Side-chain swaps in a nanobody against a cyclin-dependent kinases regulatory subunit

The target is a cyclin-dependent kinases regulatory subunit from Alveolata.

Target sequence: MVHYPDEPVYSDKYEDDCFEYRHVLLTKLMTQEVKSLLQKRPKELLYESDWRNLGVQQSRGWQHYLLHKPEPHVLLFRRPLGTDPQTGKPPKHWKPPSDGRASVPVTAER

Starting nanobody, numbered sequentially along the chain: QVQLQESGGGLVQPGGSLRLSCAASGDISSILAVGWYRQSPGKQRELVATIMFFGGTKHVYSVKGRFTISRENAKNAWYLQMNSLKPEDTGVYYCHALLFSAAKSWGQGTQVTVSS

In silico complex, binder last:
């Protein structure tokens, strides 16, 4: 059963060996807007401009990487571990993982 | 809600192996990540390893190459395979779940003792 918050809820950050992660729980109205935006998108992912216009507020470099359909009100974000939060640039030595976790949309825009 | 139960701890000699198990019950589909934490006497609880629902893992530097976190979907269970154990690995090991709701759940812990 989906339980919508009255205002967006931001998780603490968590990480694996390649990315840091955060997810954001959306209000019911924001969730409806996301569903409308994603209708007919092949990858069903938001661009940075989409989630910023929606009202999600966070530092630079975050990328929406997965629509988890059982939890449609949850936006799942990641960025390369060690990303500069002011510029959004990953560390120079960062390498994408070889196990397919780097499957993200080829397009991003503001 | 999610309930976690650890098992598989015990007494082992240095260089030995143990496999810890974490069984989950309740709303399993709500689990985003599972981690193993340990607490040595006189120290704060520390992360050992994490596995994400899509399979991404992290192992802290002190256990890389020796410990491996894994998941068995059919049994709703997570494991920590612990090889080449050292006395420094002694402690209570806790299973931890991070949920999509941002809620967290802990098991009660299982004791691991590495001693001659």
């Amino acid at each position: 059963m989906v339980h919508y918050p009255d205002e967006p809820v931001y998780s603490d950050k968590y990480e694996d060996d390649c990315f840091e992660y955060r997810h954001v729980l959306l209000t019911k109205l924001m969730t409806q807007e996301v569903k409308s935006l994603l209708q007919k998108r092949p990858k069903e992912l938001l661009y940075e401009s989409d989630w910023r216009n929606l009202g999600v507020q966070q530092s630079r470099g975050w990328q929406h990487y997965l629509l988890h359909k059982p939890e449609p009100h949850v936006l799942l974000f990641r960025r390369p571990l060690g990303t500069d939060p002011q510029t959004g640039k990953p560390p120079k030595h960062w390498k994408p993982p070889s196990d397919g976790r780097a499957s993200v949309p080829v397009t991003a825009e503001r | 809600q999610v309930q976690l139960q650890e098992s598989g701890g015990g007494l082992v000699q240095p260089g030995g192996s143990l496999r810890l198990s974490c069984a989950a019950s309740g709303d399993i589909s709500s689990i985003l990540a599972v981690g193993w934490y340990r607490q040595s006497p006189g120290k704060q609880r520390e992360l050992v390893a994490t596995i994400m629902f899509f399979g991404g893992t992290k192992h802290v530097y002190s256990v890389k190459g020796r410990f491996t976190i894994s998941r068995e979907n059919a049994k709703n269970a997570w494991y920590l395979q612990m090889n080449s154990l050292k006395p420094e690995d002694t402690g209570v090991y806790y299973c931890h779940a991070l949920l999509f709701s941002a809620a967290k759940s802990w098991g009660q812990g299982t004791q691991v003792t590495v001693s001659s």

Every structure and effect described here comes from computational prediction, and none has been measured.

1. L99Y likely leaves complex formation unaffected in the prediction. In the binder's CDR3, L99 only grazes target H23, and tyrosine does the same. The larger ring finds no new partner, which suggests that this side chain contributes little here. The starting design remains the parent sequence.

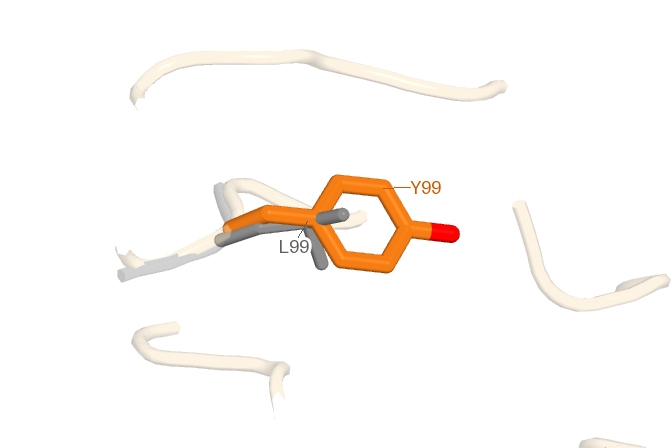
L99Y, with no target residue near enough to draw; close-ups show old side chains in gray, new ones in orange and target residues in blue. Here and below, any dashes link polar atoms that lie close in one sampled model; the text goes by what most predictions agree on, which may be fewer bonds.

2. The predicted result of T57F is a setback. T57, in CDR2, forms a backbone-to-backbone hydrogen bond with target D17. Phenylalanine loses that bond and lies against target P105 instead. The binder moves, parting its L32 from target H23 and its F53 from target L66. The ring's new contact apparently does not repay these losses, and the swap is dropped.

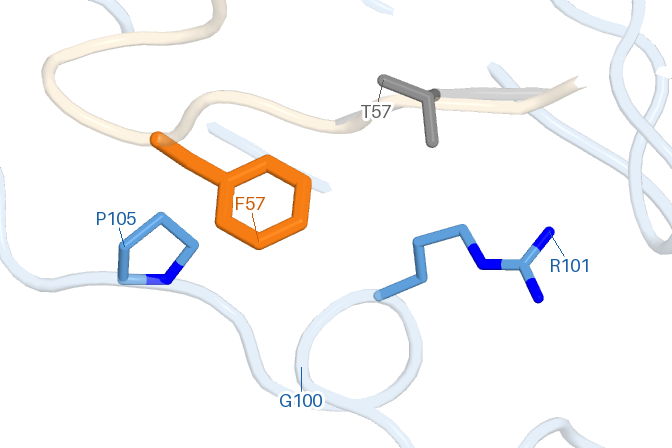
T57F with target G100, R101 and P105, the old binder superimposed on the new pose.

3. The G56I/L99E/F100E variant's predicted affinity sinks far below that of the parent sequence. Binder G56 and L99 make only glancing contacts, but F100 rests against target H68, E71 and L76 and hydrogen-bonds to H23 through its backbone. The variant cannot be placed reliably. A glutamate near target E71 could be repelled, although no swap can be singled out. None is kept.

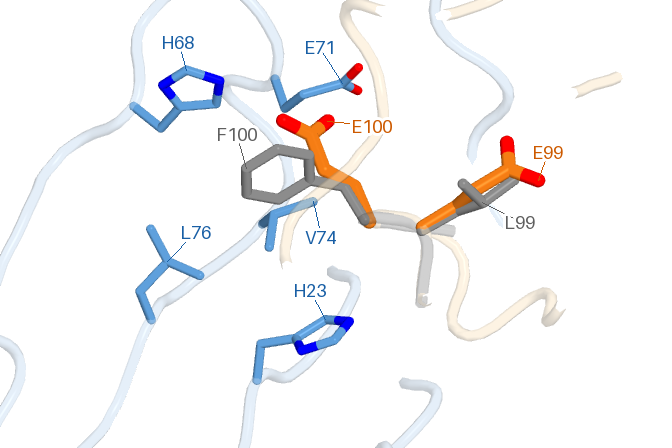
F100E and L99E with target H23, H68, E71, V74 and L76, the variant overlaid on the earlier pose.

4. As a result of L32M/T57H/L98W, predicted affinity decreases. In the parent sequence, L32 of CDR1 and L98 of CDR3 both lean on target Y14, L32 also meets target H23, and T57 bonds to the target's D17 backbone. The variant has no dependable binding geometry. Tryptophan may crowd Y14, but the other swaps could equally be responsible, and all are discarded.

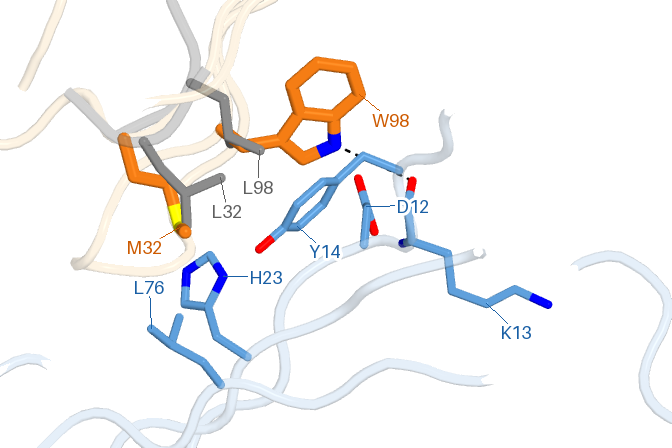
L32M and L98W with target D12, K13, Y14, H23 and L76.

5. Of the parent sequence and the M52N/K58E/F100V variant, the better predicted binder is the parent, by far. Binder M52 lies against target Y14 and Y21, and K58 forms a salt bridge with target E15. The swaps make the first polar, reverse the charge of the second and remove the F100 ring from beside target H68 and L76. Any of these might explain why the model settles on no pose, and none carries forward.

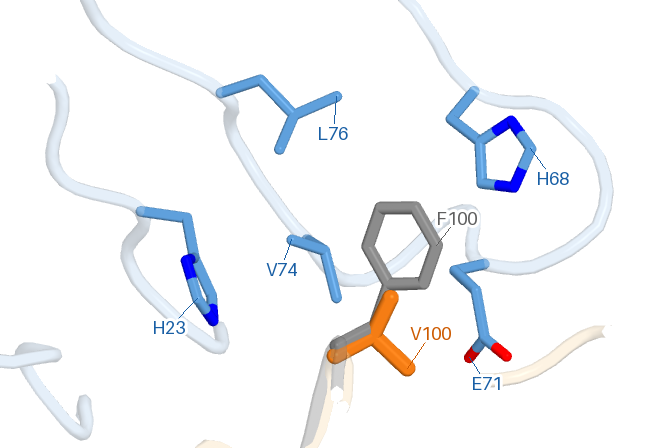
F100V with target H23, H68, E71, V74 and L76, the variant overlaid on the earlier pose.

6. The modelled interaction between the target and the F100H variant suffers greatly. This lone swap puts a smaller, more polar ring where phenylalanine meets target H68, E71 and L76, and the placement of the binder becomes uncertain. Position 100 is evidently sensitive, and retaining a flat ring is not enough. The parent sequence stands.

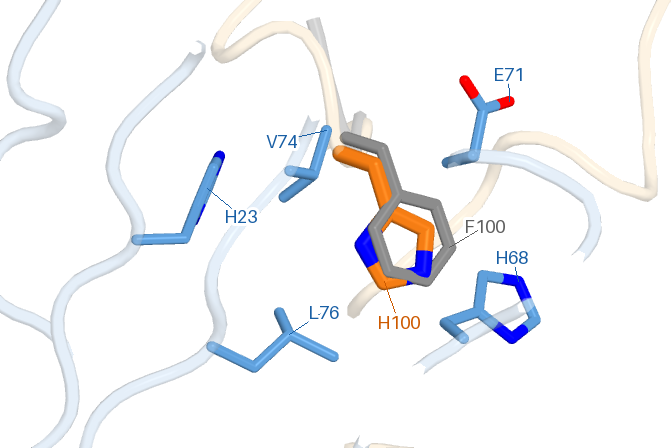
F100H with target H23, H68, E71, V74 and L76, the variant overlaid on the earlier pose.

7. M52I/T57S/A102G is predicted to disfavor complex formation strongly. Isoleucine brings a branched side chain to the spot where flexible M52 fits against target Y14 and Y21. The other swaps each remove a methyl group, from T57 beside target D17 and from A102 near target S11 and H23. No trustworthy pose emerges to distinguish their effects, and the variant is set aside.

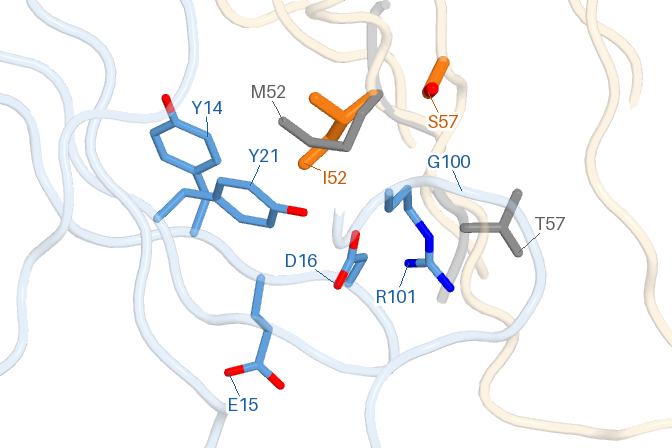
M52I and T57S with target Y14, E15, D16, Y21, G100 and R101, the variant overlaid on the earlier pose.

8. The predicted result of S29D/F54H/L99N is an improvement. In CDR1, S29 only skims target H68, whereas D29 hydrogen-bonds to it through the backbone and touches target P70. In CDR2, H54 keeps the phenylalanine's contacts with target Y21 and Y65 but loses R101, and N99 has no lasting partner. Binder F100 now lies against target H23, while L32 leaves H23 and K58 loosens against target E15 and D16. The D29 contacts may help, though they are not tested alone. This variant becomes the parent sequence.

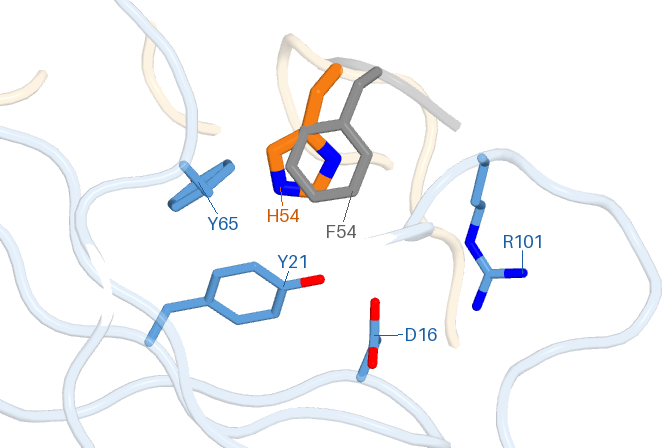
F54H with target D16, Y21, Y65 and R101.

9. The N99L variant's predicted affinity stays about level with that of the parent sequence. Neither asparagine nor leucine engages the target consistently here. The preceding gain therefore probably owes more to S29D, F54H or both than to L99N. The parent sequence keeps N99.

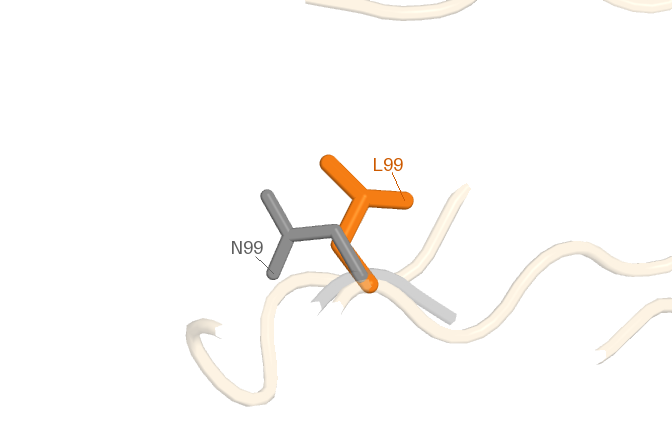
N99L, with no target residue close enough to draw.

10. As a result of H54L/L98M/N99L, predicted affinity increases greatly. L98 has no stable contact in this parent sequence, but M98 reaches target D12, Y14 and H23, and the L99 backbone hydrogen-bonds to H23. L54 only brushes target Y65 and L66, giving up Y21. Binder L32 returns to target H23, and T50 and T57 bond to the target backbone at E15 and D17, respectively.

Binder D29 loses its contacts, while D27 draws away from the like charge of target E71. Methionine's flexible, unbranched chain plausibly suits the surface around Y14, but the gain belongs to the combination, which becomes the parent sequence.

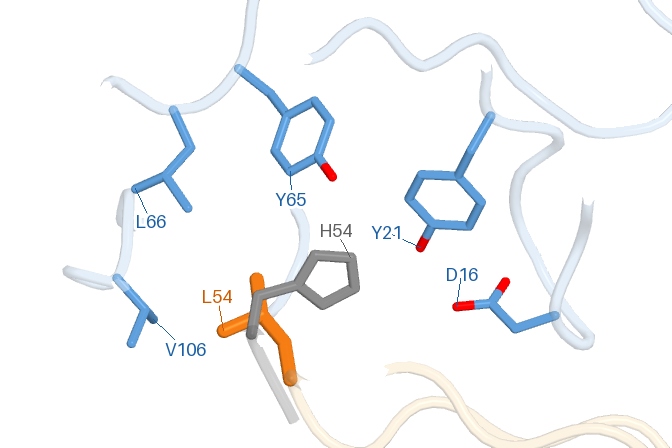
H54L with target D16, Y21, Y65, L66 and V106.

11. Of the parent sequence and the F53S/G56E/K58R variant, neither is the clearly better predicted binder. None of the new CDR2 residues holds a steady contact, so the F53 contact with target L66 and the K58 salt bridge to target E15 disappear. The T50 and T57 hydrogen bonds go too, and F100 leaves target L76. In exchange, binder L32, L47 and L54 meet target L76, E15 and L66, respectively, which may compensate. The parent sequence is retained.

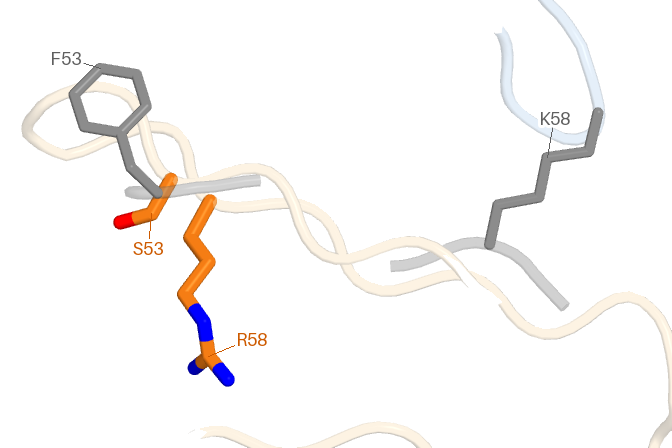
K58R and F53S, the old binder superimposed on the new pose, with no target residue near enough to draw.

12. The modelled interaction between the target and the G56A variant suffers. Glycine barely reaches target D16 and R101, while alanine presses against both, and binder M52 loses its contact with D16. The methyl group may disturb the local fit. Glutamate was tolerated here in the previous combination, where it stayed clear of the target, so size alone is an incomplete explanation. G56 stays.

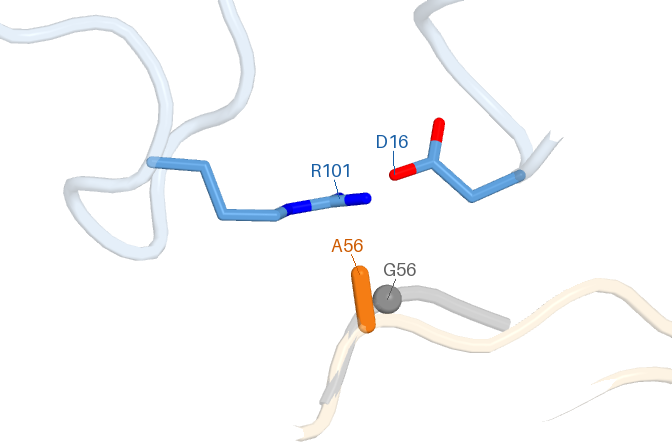
G56A with target D16 and R101.

13. A33V/L99N/F100H is predicted to disfavor complex formation strongly. V33, in CDR1, meets target Y14 more fully than alanine does, while binder L32 trades Y14 for target L76. N99 preserves the backbone hydrogen bond to target H23. H100 still touches target H68 and E71 but loses both L76 and its own bond to H23. Given its earlier effect alone, F100H is the leading suspect. The variant is dropped.

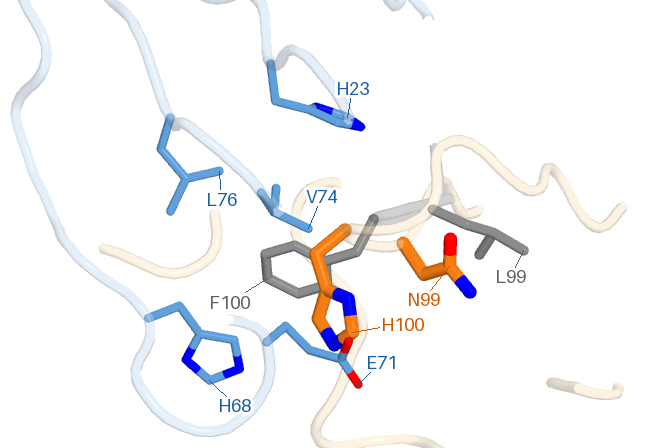
F100H and L99N with target H23, H68, E71, V74 and L76.

14. The predicted result of S101A is a large setback. S101, in CDR3, makes only faint contact with target H23 and L25, and alanine keeps just the latter. Elsewhere, binder T50 loses its hydrogen bond to the target's E15 backbone. These changes hardly explain so large an effect; the serine hydroxyl may help to shape the loop. S101 is retained.

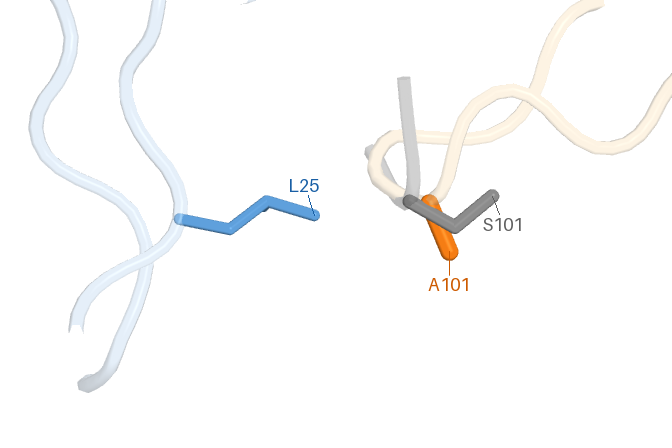
S101A with target L25.

15. The F53I/K58R/A102Q variant's predicted affinity sinks far below that of the parent sequence. I53 has a weaker hold on target L66, while R58 keeps the salt bridge to target E15 but leaves D16. Q102 stays against target S11 and adds a hydrogen bond to the D12 backbone. The binder repositions, restoring its D29 contacts but bringing D27 near target E71 and breaking the L32–H23, T50–E15 and M98–Y14 binder–target contacts. Those losses may outweigh the new bonds, and no swap is kept.

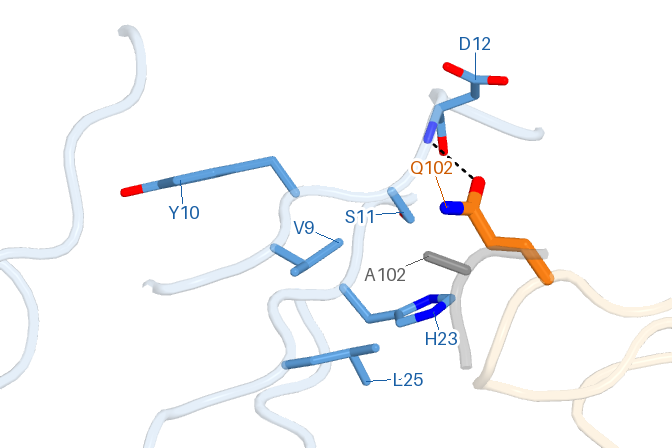
A102Q with target V9, Y10, S11, D12, H23 and L25.

16. As a result of F100S, predicted affinity increases. Serine gives up the ring's contacts with target H68 and L76, but keeps the backbone bond to H23, hydrogen-bonds to E71 and touches V74. Binder A33 replaces L32 against target Y14 and M52 gains target E15, although D27 again approaches E71. A small hydroxyl seems able to satisfy the target's carboxylate without disturbing the bond to H23, which histidine did not preserve. This variant becomes the parent sequence.

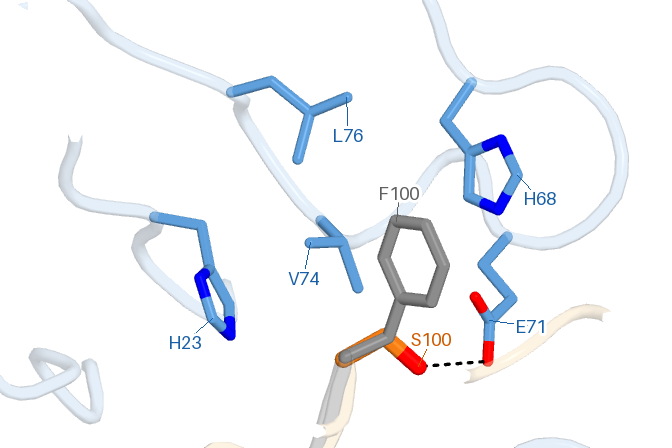
F100S with target H23, H68, E71, V74 and L76.

17. Of the parent sequence and the F53L/L54V/K104E variant, the better predicted binder is the parent, by a wide margin. Binder F53 covers target L66 and L76, L54 rests on target Y65, and K104 of CDR3 forms a salt bridge with target D12. The swaps shrink both hydrophobic side chains and set an acid opposite D12. Repulsion is plausible, but the variant has no reliable pose and the swaps are not separated. It is discarded.

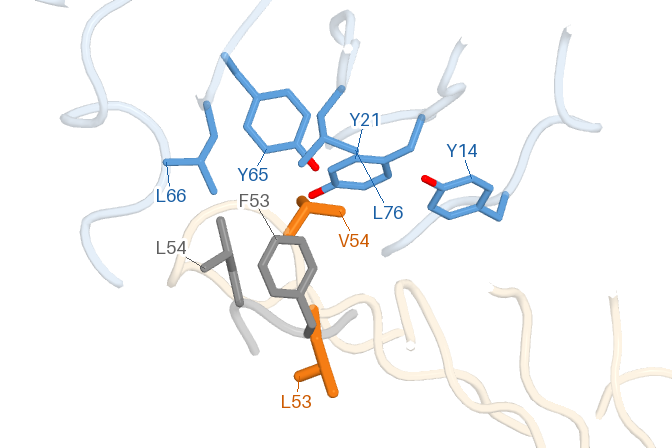
L54V and F53L with target Y14, Y21, Y65, L66 and L76, the variant overlaid on the earlier pose.

The best design overall is the parent sequence established by variant 16. It differs from the start by S29D/F54L/L98M/F100S, has a confidently modelled interface and is predicted to bind far better.

Final sequence: QVQLQESGGGLVQPGGSLRLSCAASGDIDSILAVGWYRQSPGKQRELVATIMFLGGTKHVYSVKGRFTISRENAKNAWYLQMNSLKPEDTGVYYCHAMLSSAAKSWGQGTQVTVSS

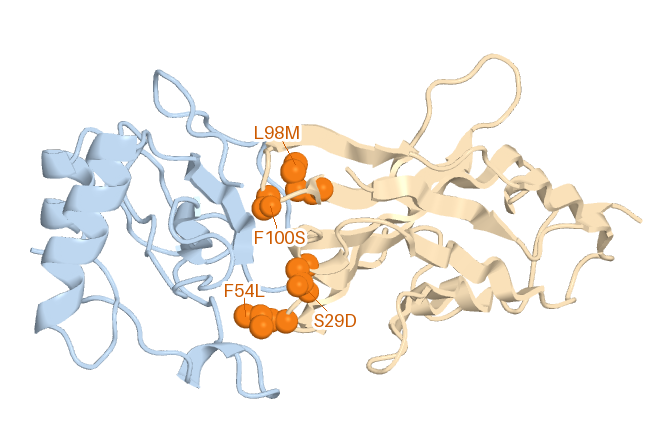
The final complex, with the target in pale blue, the binder in pale orange and side chains that differ from the start as orange spheres.

The predictions favor a binder whose CDR3 backbone, at positions 99 and 100, hydrogen-bonds to H23 in the target's strand. The side chain at 99 seems to matter little, whereas 100 prefers serine, which also bonds to target E71, over phenylalanine and especially histidine. Serine is favored at 101 as well, for reasons the contacts leave unclear.

Around these bonds, the favored side chains are hydrophobic. Binder M52 and M98 lie against target Y14, joined by A33, while L32, F53 and L54 cover target H23, L76, L66 and Y65. Along the target's acidic loop, the best design pairs binder K104 with D12 and K58 with E15, and uses T50 and T57 to bond to the backbone. Variant 11 suggests that some of these CDR2 contacts can be traded for others.

The predictions argue most directly against phenylalanine at 57, alanine at 56 or 101, and histidine at 100. Glutamate at 58, 100 or 104, each facing a target acid, also looks unfavorable, although that evidence comes only from combined swaps. Overall, they favor side chains that preserve the surrounding fit over those that add a contact at its expense.